The target is a family 2 glycosyl transferase from Halovenus carboxidivorans, or possibly one domain of it. The site is a mostly helical patch where glutamates sit among basic and hydrophobic side chains, and the binder is a nanobody.

Target sequence: MIEWATAPVEWVDPESFIFVVLQQHVDEFAIDVKPRDRYGDAITVVRLDGMTDGAAETVLAARAHLSAEPLIVLFGDQYIQAPVRRVLEQTDADGTIATFNSTDPGYSYARTDNGRVTEVAEKEVISSNATAGLYYFERGTDFVEGAERMIEKNIRTNGLFYVCPVYNQLIEMGKRIEVFEVDEMWSLGDPTAVERFEQAEVR

Starting nanobody: QVQLVESGGALVQPGGSLRLSCAASGFTISTSILRWYRQAPGKEREWVAGMSYYSGSTSYEDSVKGRFTISRDDARNTVYLQMNSLKPEDTAVYYCNVFYSSNYWGQGTQVTVSS

Computed backbone of the complex, before any changes:
């Protein structure tokens, strides 16, 4: 599963990988072992004492490792096929969101105008641009500032601080956010989607 | 050991003022997101005020805006909530919350606004 989740960024040659895990899962399942075996010294494991109030807080738990260098946030339950390297080499945007066409209210959405994202909404269909679980920030410090602004304002969706709404804070800060369409996206936490993915892979 | 200890809660008349303190130990608040919550009897806990580390910006729930001020003293490792023009509806247990890598909560301090 991790090899599938990180596939879109492996040929981008990232300088480091950060895995944020619950300490209980390390103790019970040794979930830090496979990433260390695959990525060696390029990996940092950040261990949480308990659950966070959403993925934005989870990424902030690794803030000591975030800098002005580029940041990609990936979710471990998705497979994404996209020309990530080419898109990121051609953009000068402050942030970029991977998208696919959908109207399923289970996803986050990005509304655009003239190639710019004007608004994102978690779990609310405000466009046909559903966000895939690949979020790019040109500077990791922009993510930190945006996430802190969202959290101190207590802006939650269904009680949680999601990653995608952080982009609304960046937009308020005058940052430019764009989208790019993925080639394929599969949810690896859904047995039906896994079955269809395995059938497609044969072809 | 990470601990947050609130203090300064009291019985006060309408229109009065109080300053709540939240002393942190076992970690440093200077790099943390700081928040105050309150819980009135029979109600859910509600957010009152927040302060970001990175920008120092502050935000307040609409009903307390202009009356309450969140602040911090990094040298004392303490968060404050200055509460002015207190009203009976401000009666609640007030909780300090701090986030850096995990959420930490205090045990609360009682504020009662009554004549």
């Amino acid at each position: 599963m991790i090899e599938w989740a990180t596939a879109p960024v492996e040929w981008v040659d990232p300088e480091s990988f950060i895995f944020v895990v619950l300490q209980q899962h390390v103790d019970e399942f040794a979930i830090d072992v496979k990433p260390r075996d695959r990525y060696g010294d390029a990996i940092t494991v950040v261990r949480l004492d308990g659950m966070t109030d959403g993925a934005a807080e989870t990424v902030l738990a690794a803030r000591a490792h975030l800098s002005a260098e580029p940041l990609i946030v990936l979710f471990g339950d998705q497979y994404i096929q996209a020309p990530v390297r080419r898109v990121l080499e051609q953009t000068d945007a402050d942030g970029t969101i991977a998208t696919f066409n959908s109207t399923d209210p289970g996803y986050s959405y990005a509304r655009t105008d003239n190639g710019r994202v004007t608004e994102v909404a978690e779990k609310e269909v405000i466009s046909s641009n559903a966000t895939a679980g690949l979020y790019y920030f040109e500077r990791g410090t922009d993510f930190v500032e945006g996430a802190e602004r969202m959290i101190e304002k207590n802006i939650r969706t269904n009680g949680l601080f999601y990653v995608c709404p952080v982009y609304n804070q960046l937009i308020e800060m005058g940052k430019r956010i764009e989208v790019f369409e993925v080639d394929e996206m599969w949810s690896l936490g859904d047995p039906t989607a896994v079955e269809r993915f395995e059938q497609a892979e044969v072809r | 050991q990470v601990q947050l200890v609130e203090s300064g809660g009291a019985l006060v008349q309408p229109g009065g003022s109080l300053r709540l303190s939240c002393a942190a130990s076992g970690f440093t608040i200077s790099t943390s997101i700081l928040r105050w919550y309150r819980q009135a009897p029979g109600k859910e806990r509600e957010w009152v005020a927040g302060m970001s580390y990175y920008s120092g910006s502050t935000s307040y729930e609409d009903s307390v805006k202009g009356r309450f001020t969140i602040s911090r003293d990094d040298a004392r490792n303490t968060v404050y909530l200055q509460m002015n023009s207190l009203k009976p509806e401000d009666t609640a247990v007030y909780y300090c919350n701090v986030f850096y890598s995990s959420n930490y909560w205090g045990q609360g301090t009682q504020v009662t606004v009554s004549s």

Every structure and binding effect here is a computed prediction, with no experiment behind it. Residues are numbered sequentially along each chain, without an antibody numbering scheme. Swaps are always in the nanobody, and the residues they touch are the target's. Each design is built on and compared with the template, the best design so far.

Problem: What comes of asparagine in place of Ser52, tryptophan in place of Tyr100, glutamine in place of Ser102 and histidine in place of Asn103? In CDR2, Ser52 rests against Glu152. In CDR3, Tyr100 lies on Arg63, Ser102 grazes Asp49 and Gly50, and Asn103 hydrogen-bonds to Glu57.

Solution: Computed binding goes up sharply, and this becomes the template. Asn52 still meets Glu152, while Trp100 has no steady partner. Gln102 rests on Asp49, His103 hydrogen-bonds to both Asp53 and Glu57, and the nanobody's Ser101 gains bonds to Asp49. Better CDR3 anchoring may outweigh some lost CDR2 contacts, though no swap can be credited alone.

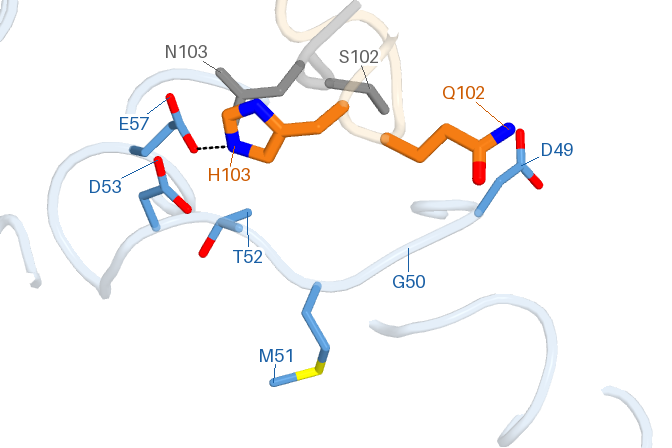
Histidine at 103 and glutamine at 102 near the target's Asp49, Asp53 and Glu57, with old side chains gray, new ones orange and target residues blue. The close-ups each come from a single predicted structure, whose polar contacts are dashed; a bond that most other predictions lack is treated as absent in the text.

Problem: How about tyrosine in place of Gly50, glycine in place of Ser57 and proline in place of Gln102? The first two positions, in CDR2, brush Glu152, and Gln102 rests on Asp49.

Solution: The set is predicted to impair binding severely, with no reliable pose. Tyrosine may crowd the helix, or proline may bend CDR3.

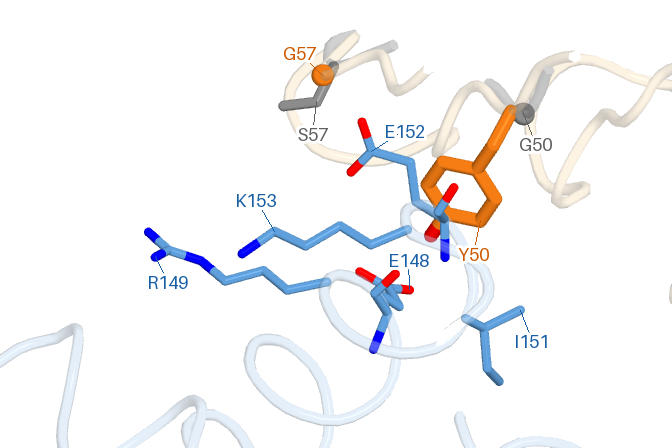
Tyr50 and Gly57 laid onto the template's pose, near the target's Ile151, Glu152 and Lys153.

Problem: What does tyrosine do in place of Ile33? This CDR1 residue nestles against Glu148, Ile151 and Glu152.

Solution: Computed binding falls steeply, and the pose becomes uncertain. A compact hydrophobic side chain probably suits this spot on the helix better than a long ring with a polar tip.

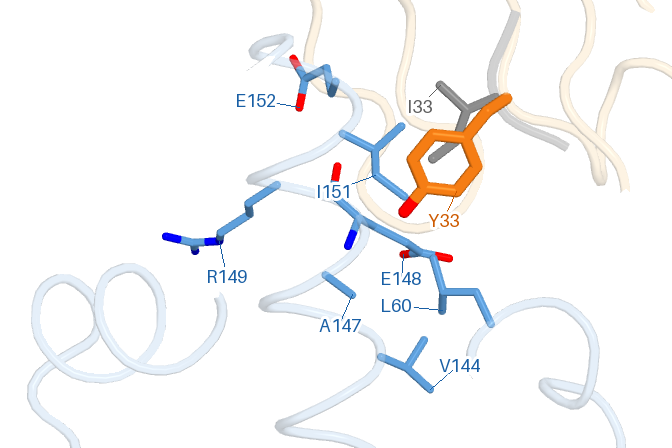
Tyr33 laid onto the template's pose, near the target's Glu148, Ile151 and Glu152.

Problem: What follows from aspartate in place of Thr31, serine in place of Asn52, lysine in place of Thr58 and serine in place of Gln102? Thr31 has no steady partner, Asn52 leans on Glu152, Thr58 skims it, and Gln102 meets Asp49.

Solution: These swaps are expected to hurt badly. No dependable pose emerges, so contacts cannot single out a cause.

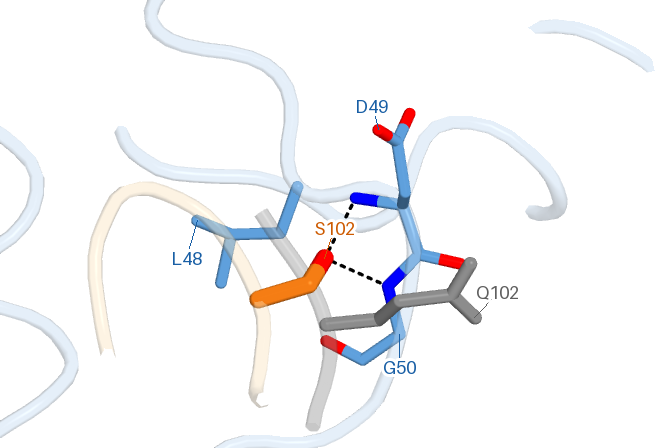
Serine at 102 beside the target's Leu48, Asp49 and Gly50.

Problem: Consider asparagine in place of Gly50, phenylalanine in place of Tyr54, arginine in place of Ser59 and arginine in place of Ser101: what happens? Gly50 brushes Glu152, and Tyr54 lies against Arg63 and Glu148. Ser59 hydrogen-bonds to Glu152 and touches Lys153, while Ser101 bonds to Asp49 and Gly50.

Solution: Computed binding drops a long way, without a settled pose. The arginines may be too long for places where serines make close hydrogen bonds.

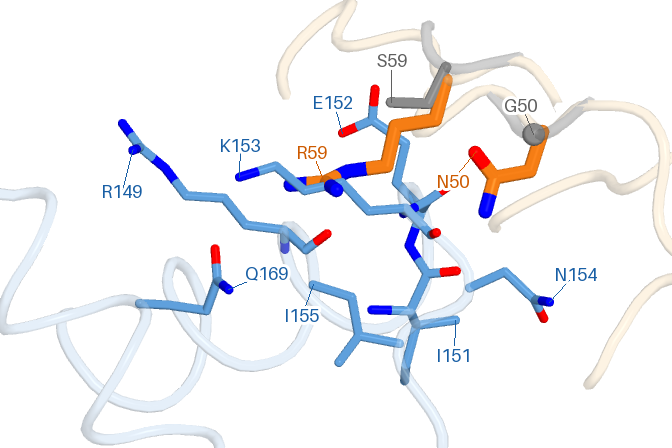
Arg59 and Asn50 laid onto the template's pose, near the target's Glu152, Lys153 and Asn154.

Problem: What about alanine in place of Ser57, glutamate in place of Ser59, leucine in place of Phe99 and tryptophan in place of Gln102? Ser57 grazes Glu152 and Ser59 bonds to it. Phe99 presses on Thr52 and Glu57, and Gln102 on Asp49.

Solution: The combination is predicted to impair binding heavily, and its placement is unclear. One possible reason is repulsion between the new glutamate and the target's Glu152.

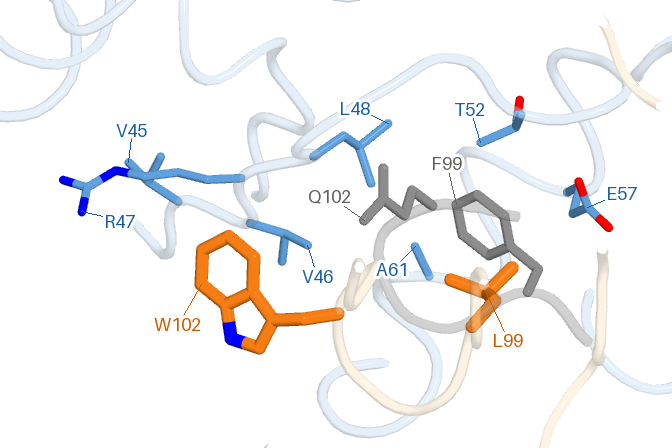
Leu99 and Trp102 with the target's Leu48, Thr52 and Glu57.

Problem: How does serine fare in place of His103? The histidine hydrogen-bonds to Asp53 and Glu57.

Solution: The swap is expected to hurt. Ser103 finds no lasting partner, and the nanobody's Ser101 loses its bonds to Asp49. Serine is probably too short to reach the acidic pair.

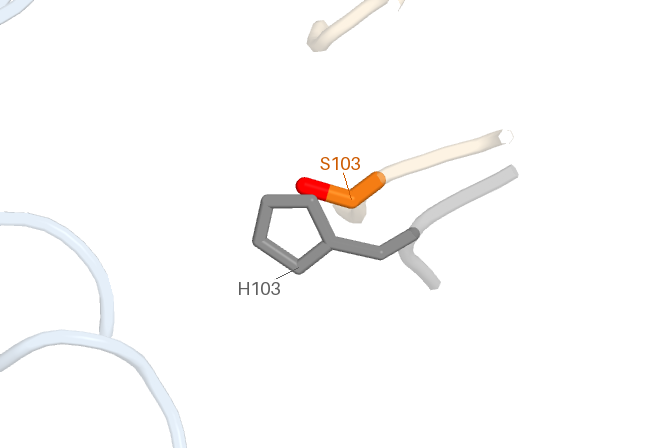
Serine at 103, with the old binder laid onto the new pose and no target residue close enough to draw.

Problem: And glutamine in place of Tyr54? The CDR2 ring lies against Arg63 and Glu148.

Solution: Computed binding goes up, making this the new template. Gln54 only brushes Glu148, and the nanobody's Ser101 gives up its bonds to Asp49 and Gly50. The contacts do not explain the gain, though a flexible polar side chain may suit these charged neighbors.

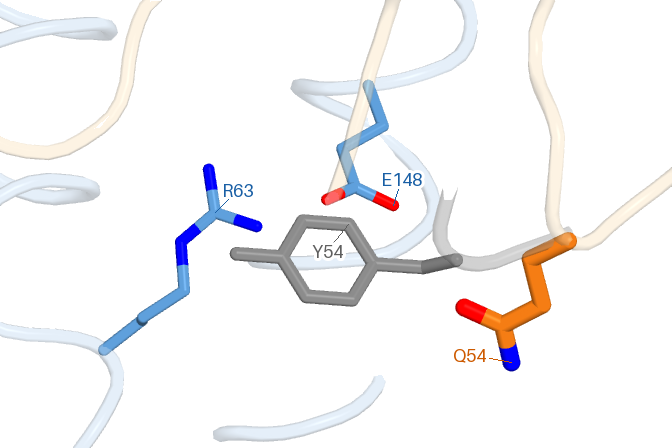
Glutamine at 54 with the target's Arg63 and Glu148.

Problem: What is the effect of threonine in place of Ser59? The serine sits against Glu152 and hydrogen-bonds to it.

Solution: A single added methyl group is predicted to impair binding greatly, leaving no trustworthy pose. Threonine keeps the hydroxyl, so the trouble may be how its branch fits these particular surroundings.

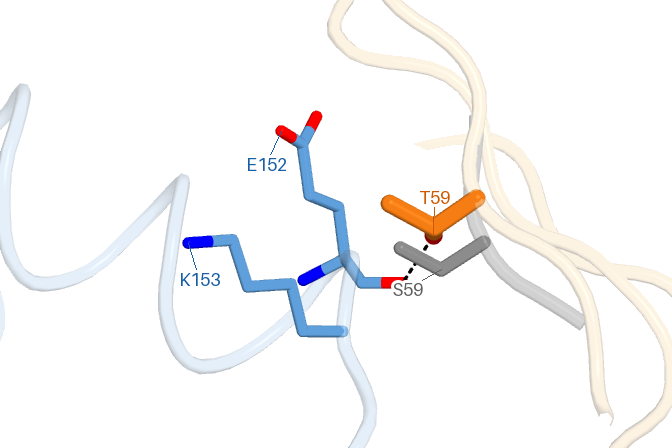
Threonine at 59 beside the target's Glu152 and Lys153.

Problem: What happens with serine in place of Asn52, which leans on Glu152?

Solution: Computed binding goes down markedly. Ser52 still touches Glu152, and the nanobody's Ser57 even gains a hydrogen bond to it, so the contacts leave this unexplained.

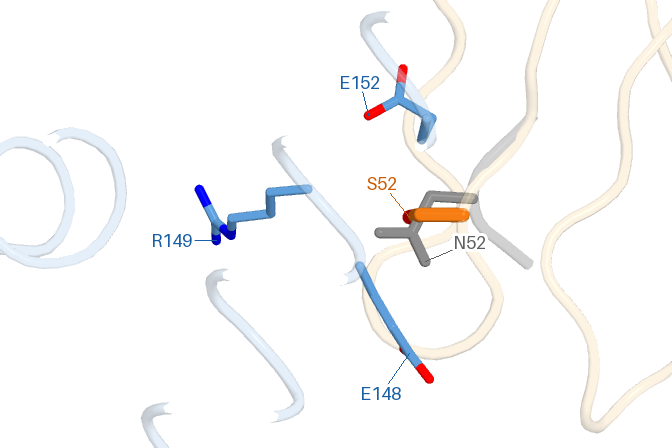
Serine at 52 near the target's Glu148, Arg149 and Glu152.

Problem: What results from alanine in place of Gly50, arginine in place of Gln54 and threonine in place of Ser59? Gly50 skims Glu152, Gln54 skims Glu148, and Ser59 bonds to Glu152.

Solution: Together they are expected to hurt. Arg54 forms a salt bridge with Glu148, Ala50 presses on Glu152, and Thr59 bonds to that residue's backbone. However, the nanobody's Arg35, Trp47 and Trp100 lose their packing against Ile151, Lys153 and Arg63, respectively. The added bulk may shift how the nanobody sits.

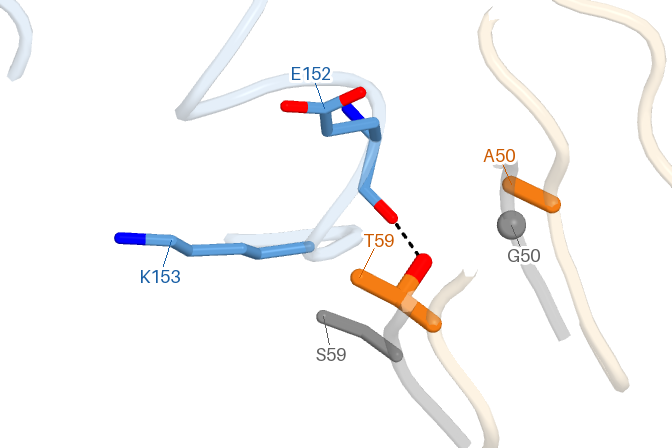
Thr59 and Ala50 beside the target's Glu152 and Lys153.

Problem: How does CDR3 take tyrosine in place of Ser101, serine in place of Gln102 and aspartate in place of His103? Ser101 grazes Leu48, Asp49 and Ala61, Gln102 grazes Asp49 and Gly50, and His103 bonds to Asp53 and Glu57.

Solution: Computed binding plunges, and no convincing pose remains. Aspartate would face two acids, a plausible source of repulsion.

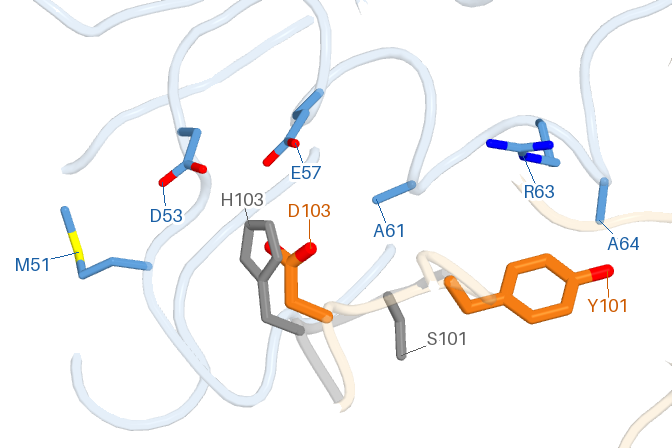
Tyr101 and Asp103 laid onto the template's pose, near the target's Asp53, Glu57 and Ala61.

Problem: What about tyrosine in place of Arg35, glycine in place of Ser101 and arginine in place of Gln102? Arg35, in CDR1, makes a salt bridge with Glu57 and touches Ile151, but lies near the similarly charged Arg156. The other two lightly touch the region around Asp49.

Solution: The trio is predicted to impair binding substantially, and the pose is unresolved. The ring may fit poorly, or glycine may loosen CDR3.

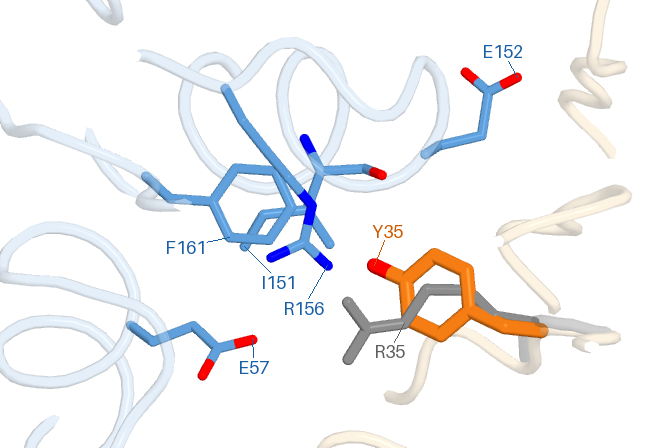
Tyr35 laid onto the template's pose, near the target's Glu57, Ile151 and Arg156.

Problem: What comes of serine in place of Arg35, arginine in place of Gln54 and threonine in place of Ser59? Arg35 pairs with Glu57 close to Arg156, Gln54 brushes Glu148, and Ser59 bonds to Glu152.

Solution: This set is expected to help, and it becomes the template. Ser35 has no steady contact. Arg54 forms a salt bridge with Glu148 and rests on Glu145, despite the target's nearby Arg63. Thr59 hydrogen-bonds to Glu152, and the nanobody's Tyr53 and Ser57 gain bonds to Glu148 and Glu152, respectively. Arg54 and Thr59 fared worse alongside Ala50 and Arg35, so context matters. Removing Arg35 may ease repulsion from Arg156 and let CDR2 settle.

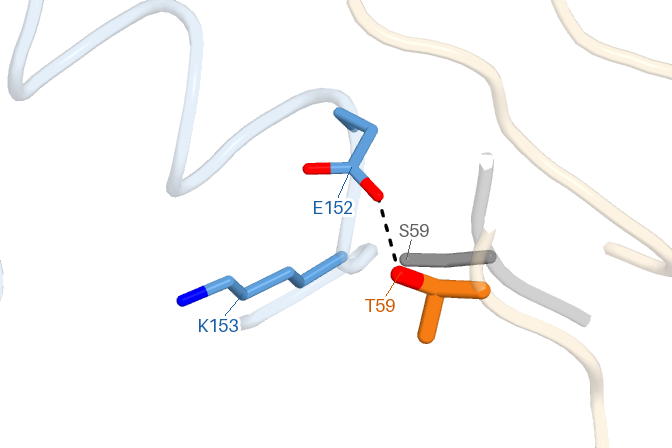
Threonine at 59 with the target's Glu152 and Lys153.

Problem: What follows from glutamine in place of Ile33, arginine in place of Ser57 and lysine in place of His103? Ile33 sits against Glu148, Ile151 and Glu152, Ser57 bonds to Glu152, and His103 bonds to Glu57.

Solution: Computed binding goes far down, with no reliable pose. Positive charges near glutamates sound attractive, but these may be too long, and glutamine sacrifices hydrophobic packing.

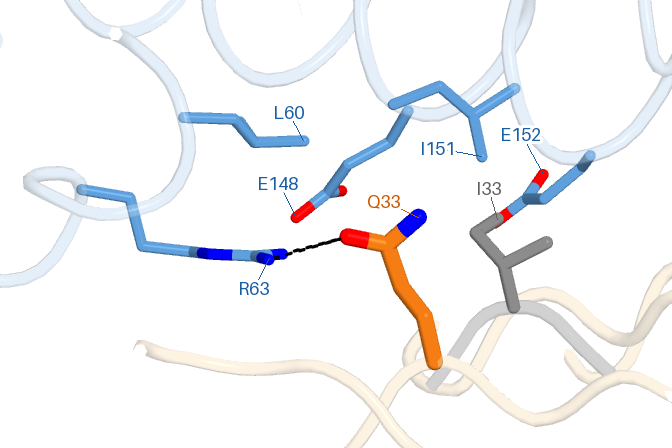
Glutamine at 33 near the target's Glu148, Ile151 and Glu152.

Problem: How do tyrosine in place of Ile33, histidine in place of Tyr53 and aspartate in place of Ser101 fare? Ile33 meets the helix around Ile151, Tyr53 lies on and bonds to Glu148, and Ser101 touches Arg63.

Solution: They are expected to hurt a great deal, and the pose is uncertain. Tyr33 is a likely contributor, given its earlier result alone.

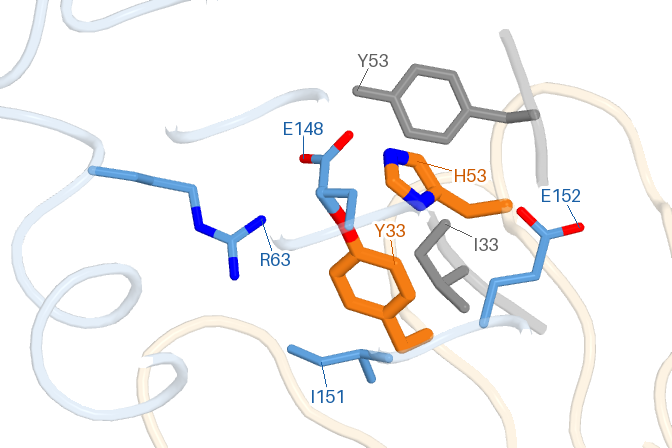
Tyr33 and His53 with the target's Arg63, Glu148, Ile151 and Glu152.

Problem: What happens with tryptophan in place of Ile33, tryptophan in place of Tyr53 and leucine in place of Ser57? Ile33 rests around Ile151, while Tyr53 and Ser57 hydrogen-bond to Glu148 and Glu152, respectively.

Solution: The design is predicted to impair binding severely and has no dependable pose. The larger rings may crowd the helix, and leucine's side chain cannot hydrogen-bond.

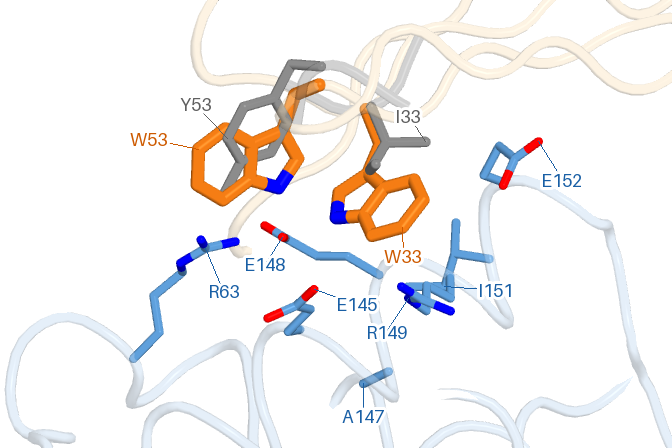
Trp33 and Trp53 laid onto the template's pose, near the target's Glu148, Ile151 and Glu152.

The best design overall is the template carrying Ser35, Asn52, Arg54, Thr59, Trp100, Gln102 and His103. Its modelled interface is confident, and its predicted binding is far better than the starting nanobody's.

Final nanobody: QVQLVESGGALVQPGGSLRLSCAASGFTISTSILSWYRQAPGKEREWVAGMNYRSGSTTYEDSVKGRFTISRDDARNTVYLQMNSLKPEDTAVYYCNVFWSQHYWGQGTQVTVSS

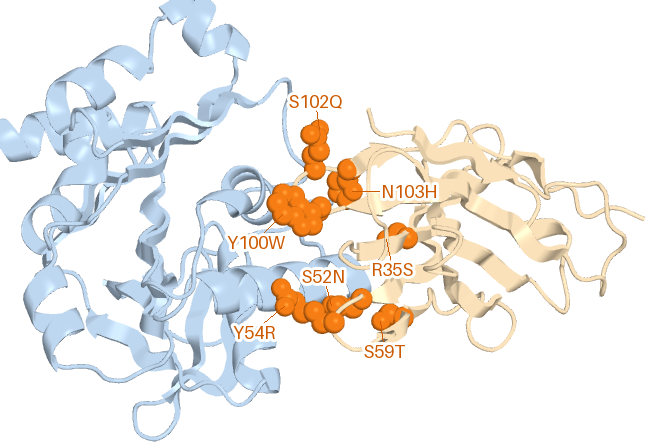
The whole final complex, with the target pale blue, the binder pale orange and side chains that differ from the start as orange spheres.

Against the target's Glu148, Ile151 and Glu152, the predictions favor a compact hydrophobic residue, the nanobody's Ile33, flanked by polar partners. Tyr53 and Arg54 engage Glu148, while Asn52 and small hydroxyl side chains at 57 and 59 meet Glu152. Threonine at 59 is favored only in the company of Ser35 and Arg54.

In CDR3, they favor histidine at 103 to reach the target's Glu57, with aromatic Phe99 against Leu60 and Ile151, and Trp100 against Arg63. The framework's Tyr37 bonds to the target's Arg156, and its Trp47 rests on Lys153 and Asn154.

They disfavor tyrosine at 33 and serine at 52 or 103. On weaker evidence from combined swaps, they also argue against enlarging the nanobody's Gly50, putting long side chains at 57 or 59, and pointing acids at the target's acids.